# Fitting a minibinder to CcmA

An exposed strand edge poses a double chemical problem: its backbone needs hydrogen-bond partners, while the greasy and charged side chains around it need compatible neighbours. The site here is such an edge on CcmA, the cytochrome c biogenesis ATP-binding export protein from Lactobacillales. A 69-residue minibinder meets it mainly with its first strand and first helix.

Target sequence: MIIVKHIRLIAEHTLISDASFTLSTGKIYGLSAPNGSGKSTLLRSLAGLRKSDGGTISFSDLPSQTSIKEQCFYFENSSWLDSNLTGYDYLSLINHLWKADPKHIEEAITTWQMQDFINRPIKKYSLGMKQKVILGMYQATDARYWLFDQPTLALDKQSVTTFLNYLSTARKKNKMVVFFVTCRR

Starting binder: SAELKLLEDEFDNFDEIIERLVEISGAKAEFIIVLFDFDDNGNPILTVQLISKDGTTTYIYSSVDEIFQ

Co-folded model of the target and the binder:
Amino acid sequence: MIIVKHIRLIAEHTLISDASFTLSTGKIYGLSAPNGSGKSTLLRSLAGLRKSDGGTISFSDLPSQTSIKEQCFYFENSSWLDSNLTGYDYLSLINHLWKADPKHIEEAITTWQMQDFINRPIKKYSLGMKQKVILGMYQATDARYWLFDQPTLALDKQSVTTFLNYLSTARKKNKMVVFFVTCRR
Amino acid sequence: SAELKLLEDEFDNFDEIIERLVEISGAKAEFIIVLFDFDDNGNPILTVQLISKDGTTTYIYSSVDEIFQ
Repeated sequence: MIIVKHIRLIAEHTLISDASFTLSTGKIYGLSAPNGSGKSTLLRSLAGLRKSDGGTISFSDLPSQTSIKEQCFYFENSSWLDSNLTGYDYLSLINHLWKADPKHIEEAITTWQMQDFINRPIKKYSLGMKQKVILGMYQATDARYWLFDQPTLALDKQSVTTFLNYLSTARKKNKMVVFFVTCRR
Repeated sequence: SAELKLLEDEFDNFDEIIERLVEISGAKAEFIIVLFDFDDNGNPILTVQLISKDGTTTYIYSSVDEIFQ
């Protein structure tokens, strides 16, 4: 599980001054926070991409601090993609960096039906195709902790159903899933 | 499957679920964590942490149906 103790997060303003909570494997969580800022700050902090402004984040079931980066995956949006690479280059790179079974690359391609475009340069992709590659990377890493920022944003209705089934499958494999949702507050 | 169908319904209604939780809490929460879960009979339940800016946490455990009453 992810154990958060007395976390302080500051962006343009204080998002959270002192909070403690846990996120358990085998569960699906939705997050809601005030509009605009701070949501990606939290996700980046949980993923170890940003230091919190106070408190601690620990992973109780990981063997070491180095293993956190190999067991937690967060890809914020399509702007993080190098458009000169192929989708296959990304799946292969992420699979290698997370030391996952190579079979997960082909499984991700099948899940998201990417066979016809995965070997093309990303600059040729629609926004929806880029989103499918991003979502496929989660399976390709086989990471235990999956952190999403608006994961359905560019998906049609059929692909949203595919995504929810993808989360259900990950939960049954004892992964922790958390995703950001819009808050009107 | 039945689980997938229930997850779809909860996902489609997530904004309404959040609005209702803010209403019940008196709109003090800065940060809301919703666990999508099921009881022993397979009925959807919500385990919710409502975290105020000062770190005060309120816990809500409810059926999806109960939060809309």

Every structure here is predicted, and every binding outcome is computed rather than measured. Each variant is made from the running best and compared with it. Residues belong to the binder unless marked as the target's.

## E19K

Problem: Helix residue E19 has no steady target contact. What's the verdict on E19K?

Solution: Neutral, with predicted binding about unchanged. K19 finds no partner either, which probably explains why reversing the charge matters little. The start remains the running best.

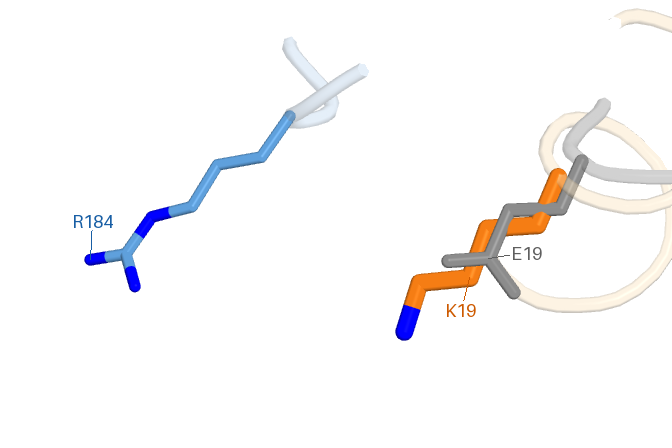
E19K and target R184, with the old side chain gray, the new one orange and the target blue. Throughout, dashed lines are the polar contacts of just the one model drawn; some don't hold up in repeat predictions, and the text doesn't count them.

## E3Y and F31L

Problem: Helix residue E3 forms a salt bridge with target R171, and strand residue F31 rests against target I16, A33 and L42. In which direction do E3Y and F31L move binding?

Solution: Upward: predicted binding improves, and both changes carry forward. Y3 lies against target I28 and R171, and L31 against target F21 and L42. E30 replaces K53 in hydrogen bonding to target S17. Leucine may fit better and tyrosine may cover more nonpolar surface, but neither is tested alone.

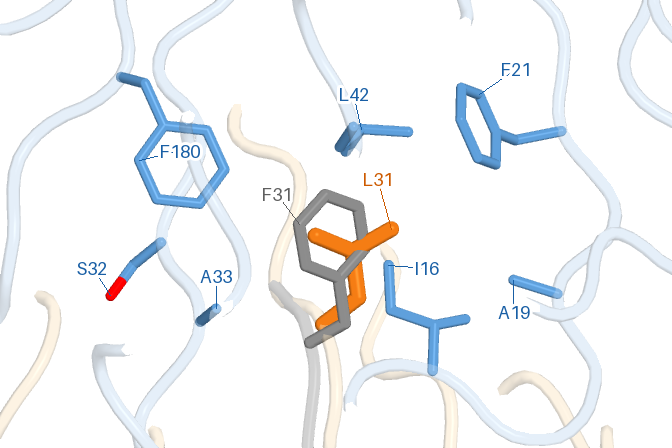
F31L among target I16, F21, A33 and L42.

## Y3I, L7Y and I33W

Problem: Y3 touches target I28 and R171, helix residue L7 target I28 and S168, and strand residue I33 target F21, Y29 and L31. Are Y3I, L7Y and I33W a good or bad idea for binding?

Solution: A bad idea; predicted binding drops, and the variant is discarded. I3 keeps only target R171, and Y7 only target I28. W33 adds target L23, L42 and V178, yet its bulk may strain the strand pairing. More contact need not mean better fit.

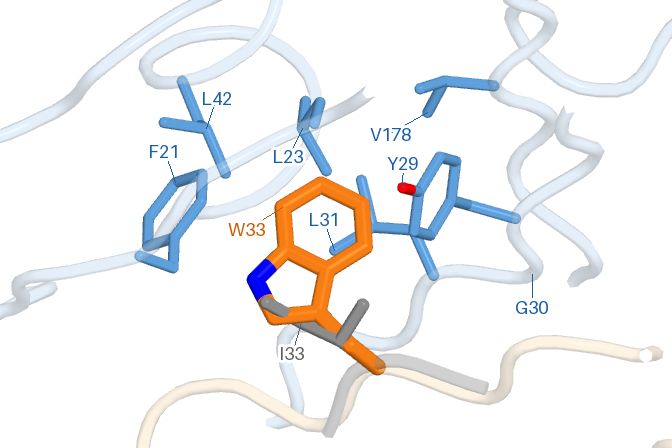
I33W beside target F21, L23, Y29, L31, L42 and V178.

## F14G and D15L

Problem: In the helix, F14 covers target G30, L31 and V181, while D15 grazes target V181, T182 and C183. Do F14G and D15L give tighter, looser or the same binding?

Solution: Looser, by prediction, so neither is kept. L15 settles against the residues aspartate only grazed, but G14 merely brushes target T182. Glycine probably leaves a hollow and makes the helix less stable.

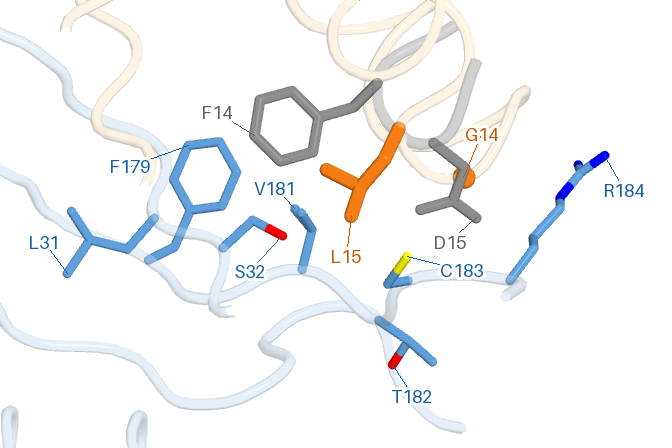
F14G and D15L near target L31, V181, T182 and C183.

## L31N and I32Y

Problem: L31 contacts target F21 and L42. I32 pairs its backbone with target S32 and leans on target P34. How would you characterise binding after L31N and I32Y?

Solution: Greatly impaired in the prediction, and the running best stands. N31 makes only glancing contacts. Y32 keeps the backbone bond but loses target P34, and E30 loses its hydrogen bonds to target S17. A polar amide likely suits this greasy patch poorly, though tyrosine may share the blame.

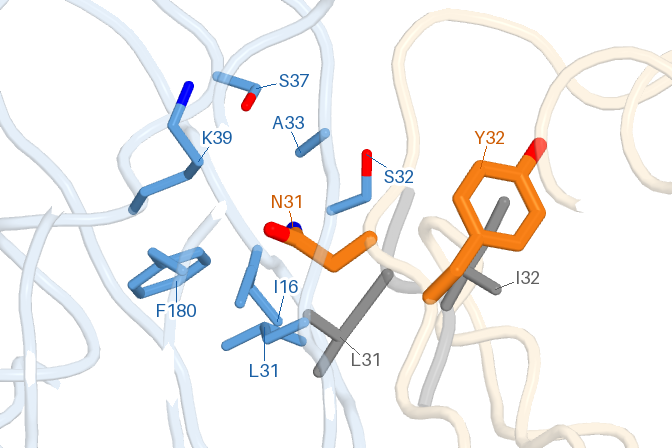
L31N and I32Y with target I16, L31, S32, A33 and S37.

## L7Y, I33V and L35V

Problem: L7 meets target I28 and S168, I33 target F21, Y29 and L31, and strand residue L35 target K27 and Y29. What's the verdict on L7Y, I33V and L35V?

Solution: Neutral. Modelled binding is about the same, and nothing carries forward. Y7 has no steady contact, V33 retains target L31, and V35 retains target Y29. Valine is nonpolar and favours strands, which may offset the reduced contact.

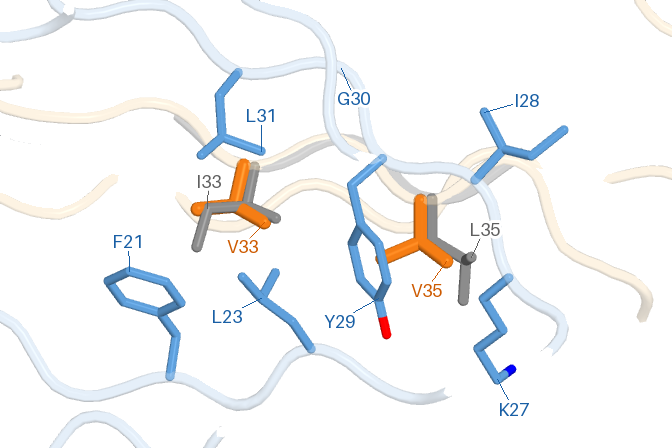
I33V and L35V facing target F21, K27, Y29 and L31.

## L35E and G55S

Problem: L35 lies along target K27 and Y29, while G55, in the third strand, skims target D18. Which way, if any, does binding move with L35E and G55S?

Solution: No directional change is predicted, so the running best stays. E35 keeps both neighbours, adding a salt bridge to target K27 and a hydrogen bond to target Y29. S55 has no steady partner. The new bonds may only repay the cost of stripping water from glutamate.

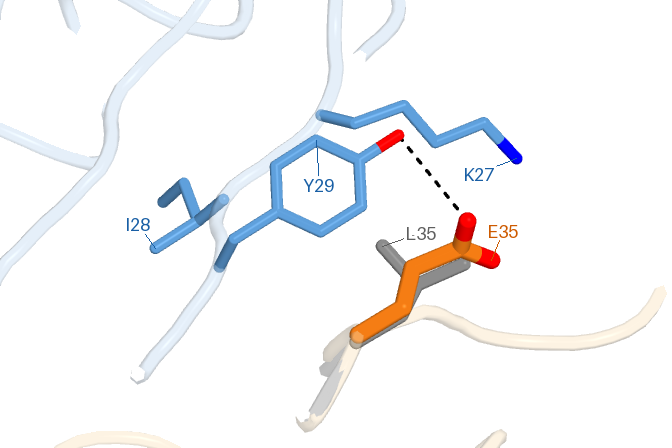
L35E beside target K27, I28 and Y29.

## L7V and L31V

Problem: L7 reaches target I28 and S168, and L31 reaches target F21 and L42. Is L7V with L31V a good or bad idea?

Solution: A bad idea; expected affinity falls, and both leucines stay. V7 only grazes target L164, while V31 trades the old partners for target I16. Valine seems too short at one or both positions.

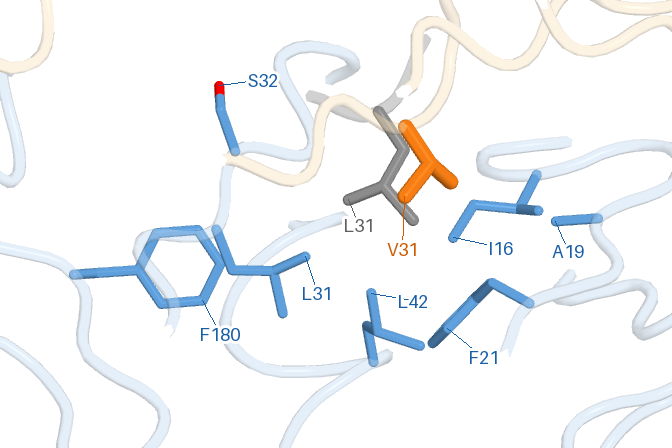
L31V among target I16, F21 and L42.

## Y3W, L31Y and I33S

Problem: Y3 contacts target I28 and R171, L31 target F21 and L42, and I33 target F21, Y29 and L31. Is binding tighter, looser or the same with Y3W, L31Y and I33S?

Solution: Looser in the model, so the variant is dropped. W3 keeps only target R171, and S33 only target L31. Y31 meets target I16, A33, L42 and F180 and hydrogen bonds to the backbone of target S37 and G38. These gains may not cover the loss of nonpolar contact with target F21.

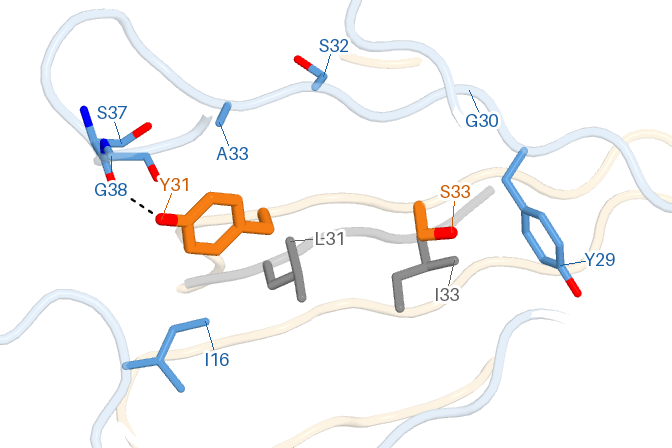
L31Y and I33S with target I16, Y29, A33, S37 and G38.

## A27G

Problem: A27, in the loop before the first strand, has no steady target contact. How would you characterise the outcome of A27G?

Solution: Improved predicted binding, and G27 joins the running best. It has no steady contact either, so contacts do not explain the gain. Glycine may let the loop turn more easily.

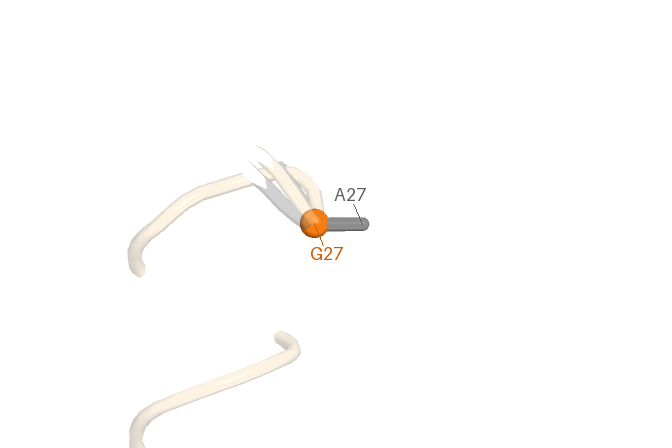
A27G, with no target residue close enough to draw.

## L4I and V34I

Problem: Helix residue L4 sits against target L164 and N165, and strand residue V34 pairs its backbone with target G30. What's the verdict on L4I and V34I?

Solution: Unfavourable, with weaker computed binding; neither is retained. I4 shifts to target S168, which L7 loses, while I34 keeps the backbone bond. Altered branching at position 4 or added bulk at 34 may unsettle the helix's packing.

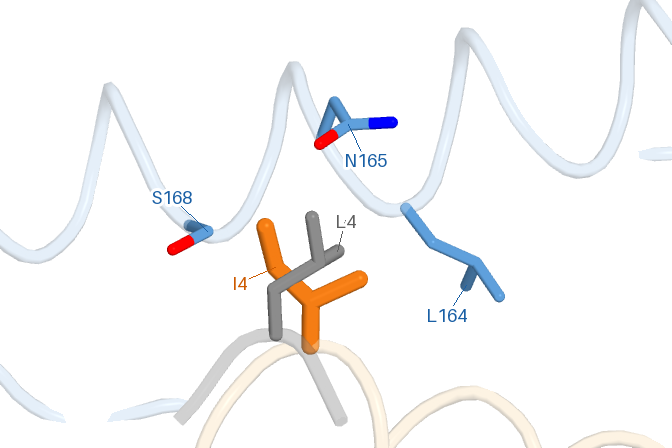
L4I near target L164, N165 and S168.

## D15W, I33S and V34Q

Problem: D15 skims target V181 through R184, I33 contacts target F21, Y29 and L31, and V34 pairs with target G30. In which direction do D15W, I33S and V34Q move binding?

Solution: Steeply downward: predicted binding deteriorates, and the variant is set aside. The binder cannot be placed reliably, so its new contacts are unknown. Making neighbouring strand residues polar plausibly undermines packing, and tryptophan may add crowding.

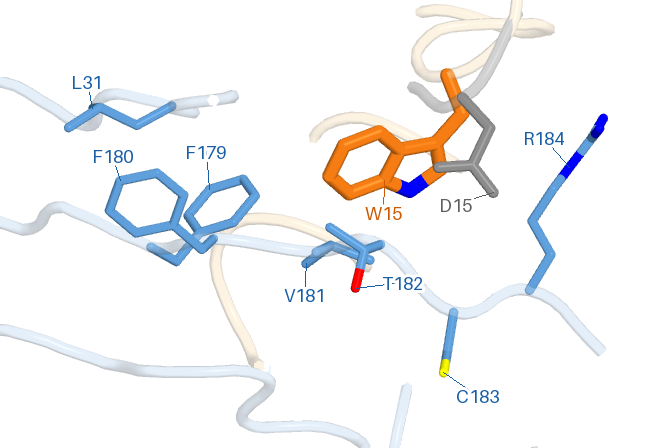
D15W laid onto the earlier design's pose, near target V181, T182, C183 and R184.

## Y3I, E10F and S52T

Problem: Y3 rests on target I28 and R171, helix residue E10 has no steady contact, and S52, in the second strand, brushes target D18. Are Y3I, E10F and S52T a good or bad idea?

Solution: A good idea; predicted affinity rises, and all three carry forward. F10 covers target F179 and V181, while I3 only grazes target S168 and R171, and T52 still brushes target D18. New nonpolar burial by F10 is the likeliest reason, although no variant isolates it.

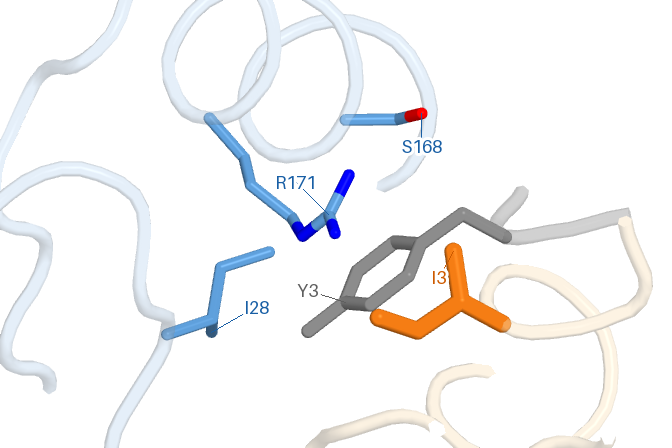
Y3I beside target I28, S168 and R171.

## F11V

Problem: Helix residue F11 nestles among target T152, F163, L164 and F179. Does F11V make binding tighter, looser or the same?

Solution: About the same, as computed, and F11 stays. V11 makes only light contact, but L7 now reaches target F179 and F14 target T182. These neighbours may compensate for the missing ring.

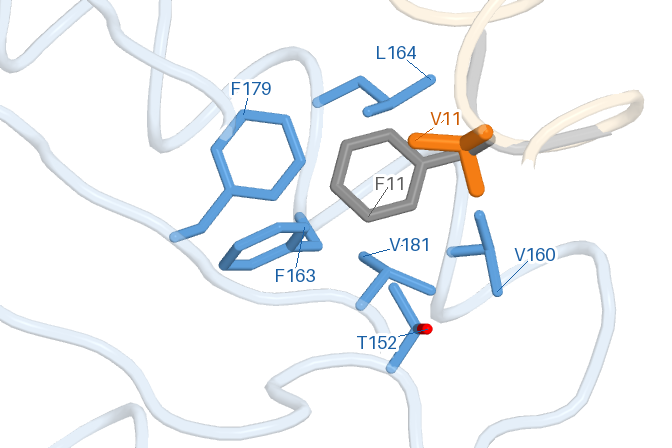
F11V among target T152, F163, L164 and F179.

## L4V and F38L

Problem: L4 touches target L164, N165 and S168, and strand residue F38 skims target R171. How would you characterise binding with L4V and F38L?

Solution: Essentially unchanged in the prediction, so the running best holds. V4 keeps target L164 and N165, L38 still skims target R171, and L7 gains target L167 and F179. Valine branches like isoleucine, so branching at position 4 alone is unlikely to explain the loss with L4I and V34I.

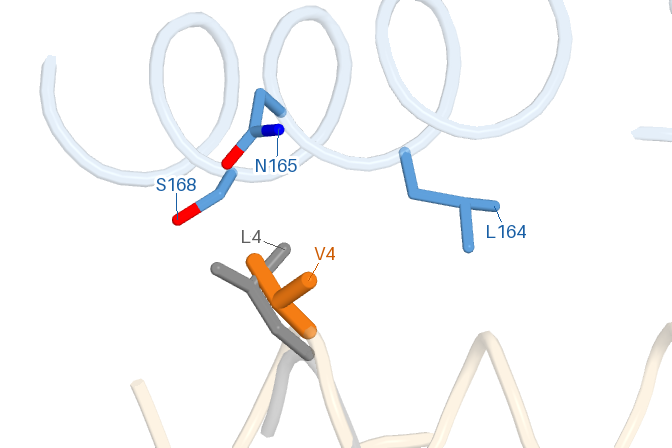
L4V beside target L164, N165 and S168.

## What this target wants

The overall best differs from the start by E3I, E10F, A27G, F31L and S52T. It is predicted to bind far better, with a confidently modelled interface.

Final binder: SAILKLLEDFFDNFDEIIERLVEISGGKAELIIVLFDFDDNGNPILTVQLITKDGTTTYIYSSVDEIFQ

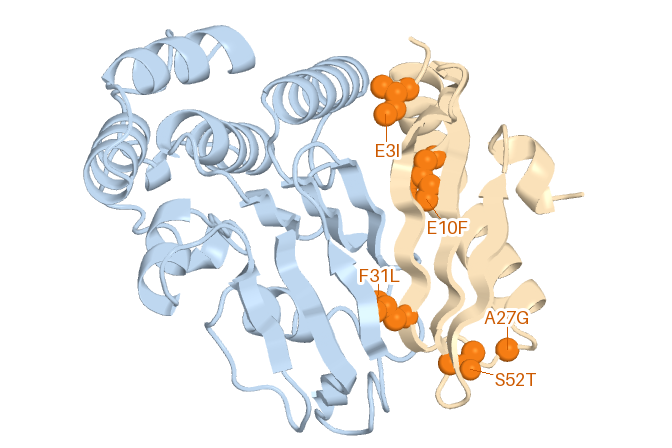
The final complex, with the target pale blue, the binder pale orange and side chains that differ from the start as orange spheres.

The predictions favour a strand whose positions 32, 34 and 36 pair with the backbone of target S32, G30 and I28, with glycine at 27 in the preceding loop. They favour leucine at 31, facing target I16, F21 and L42, and isoleucine or valine at 33. Position 35 tolerates valine or glutamate.

Along the helix, the favoured design puts leucines at 4 and 7 against target L164, and aromatic rings at 10 and 14 over target V181, while position 11 tolerates valine. Around this nonpolar centre, D12, D15 and D37 form salt bridges with target K157, R184 and K27, and E30 hydrogen bonds to target S17.

The predictions disfavour variants with polar side chains at 31, 33 or 34, tryptophan at 33, glycine at 14, or valine at both 7 and 31. These changes all come in combinations, so their individual costs remain inferences.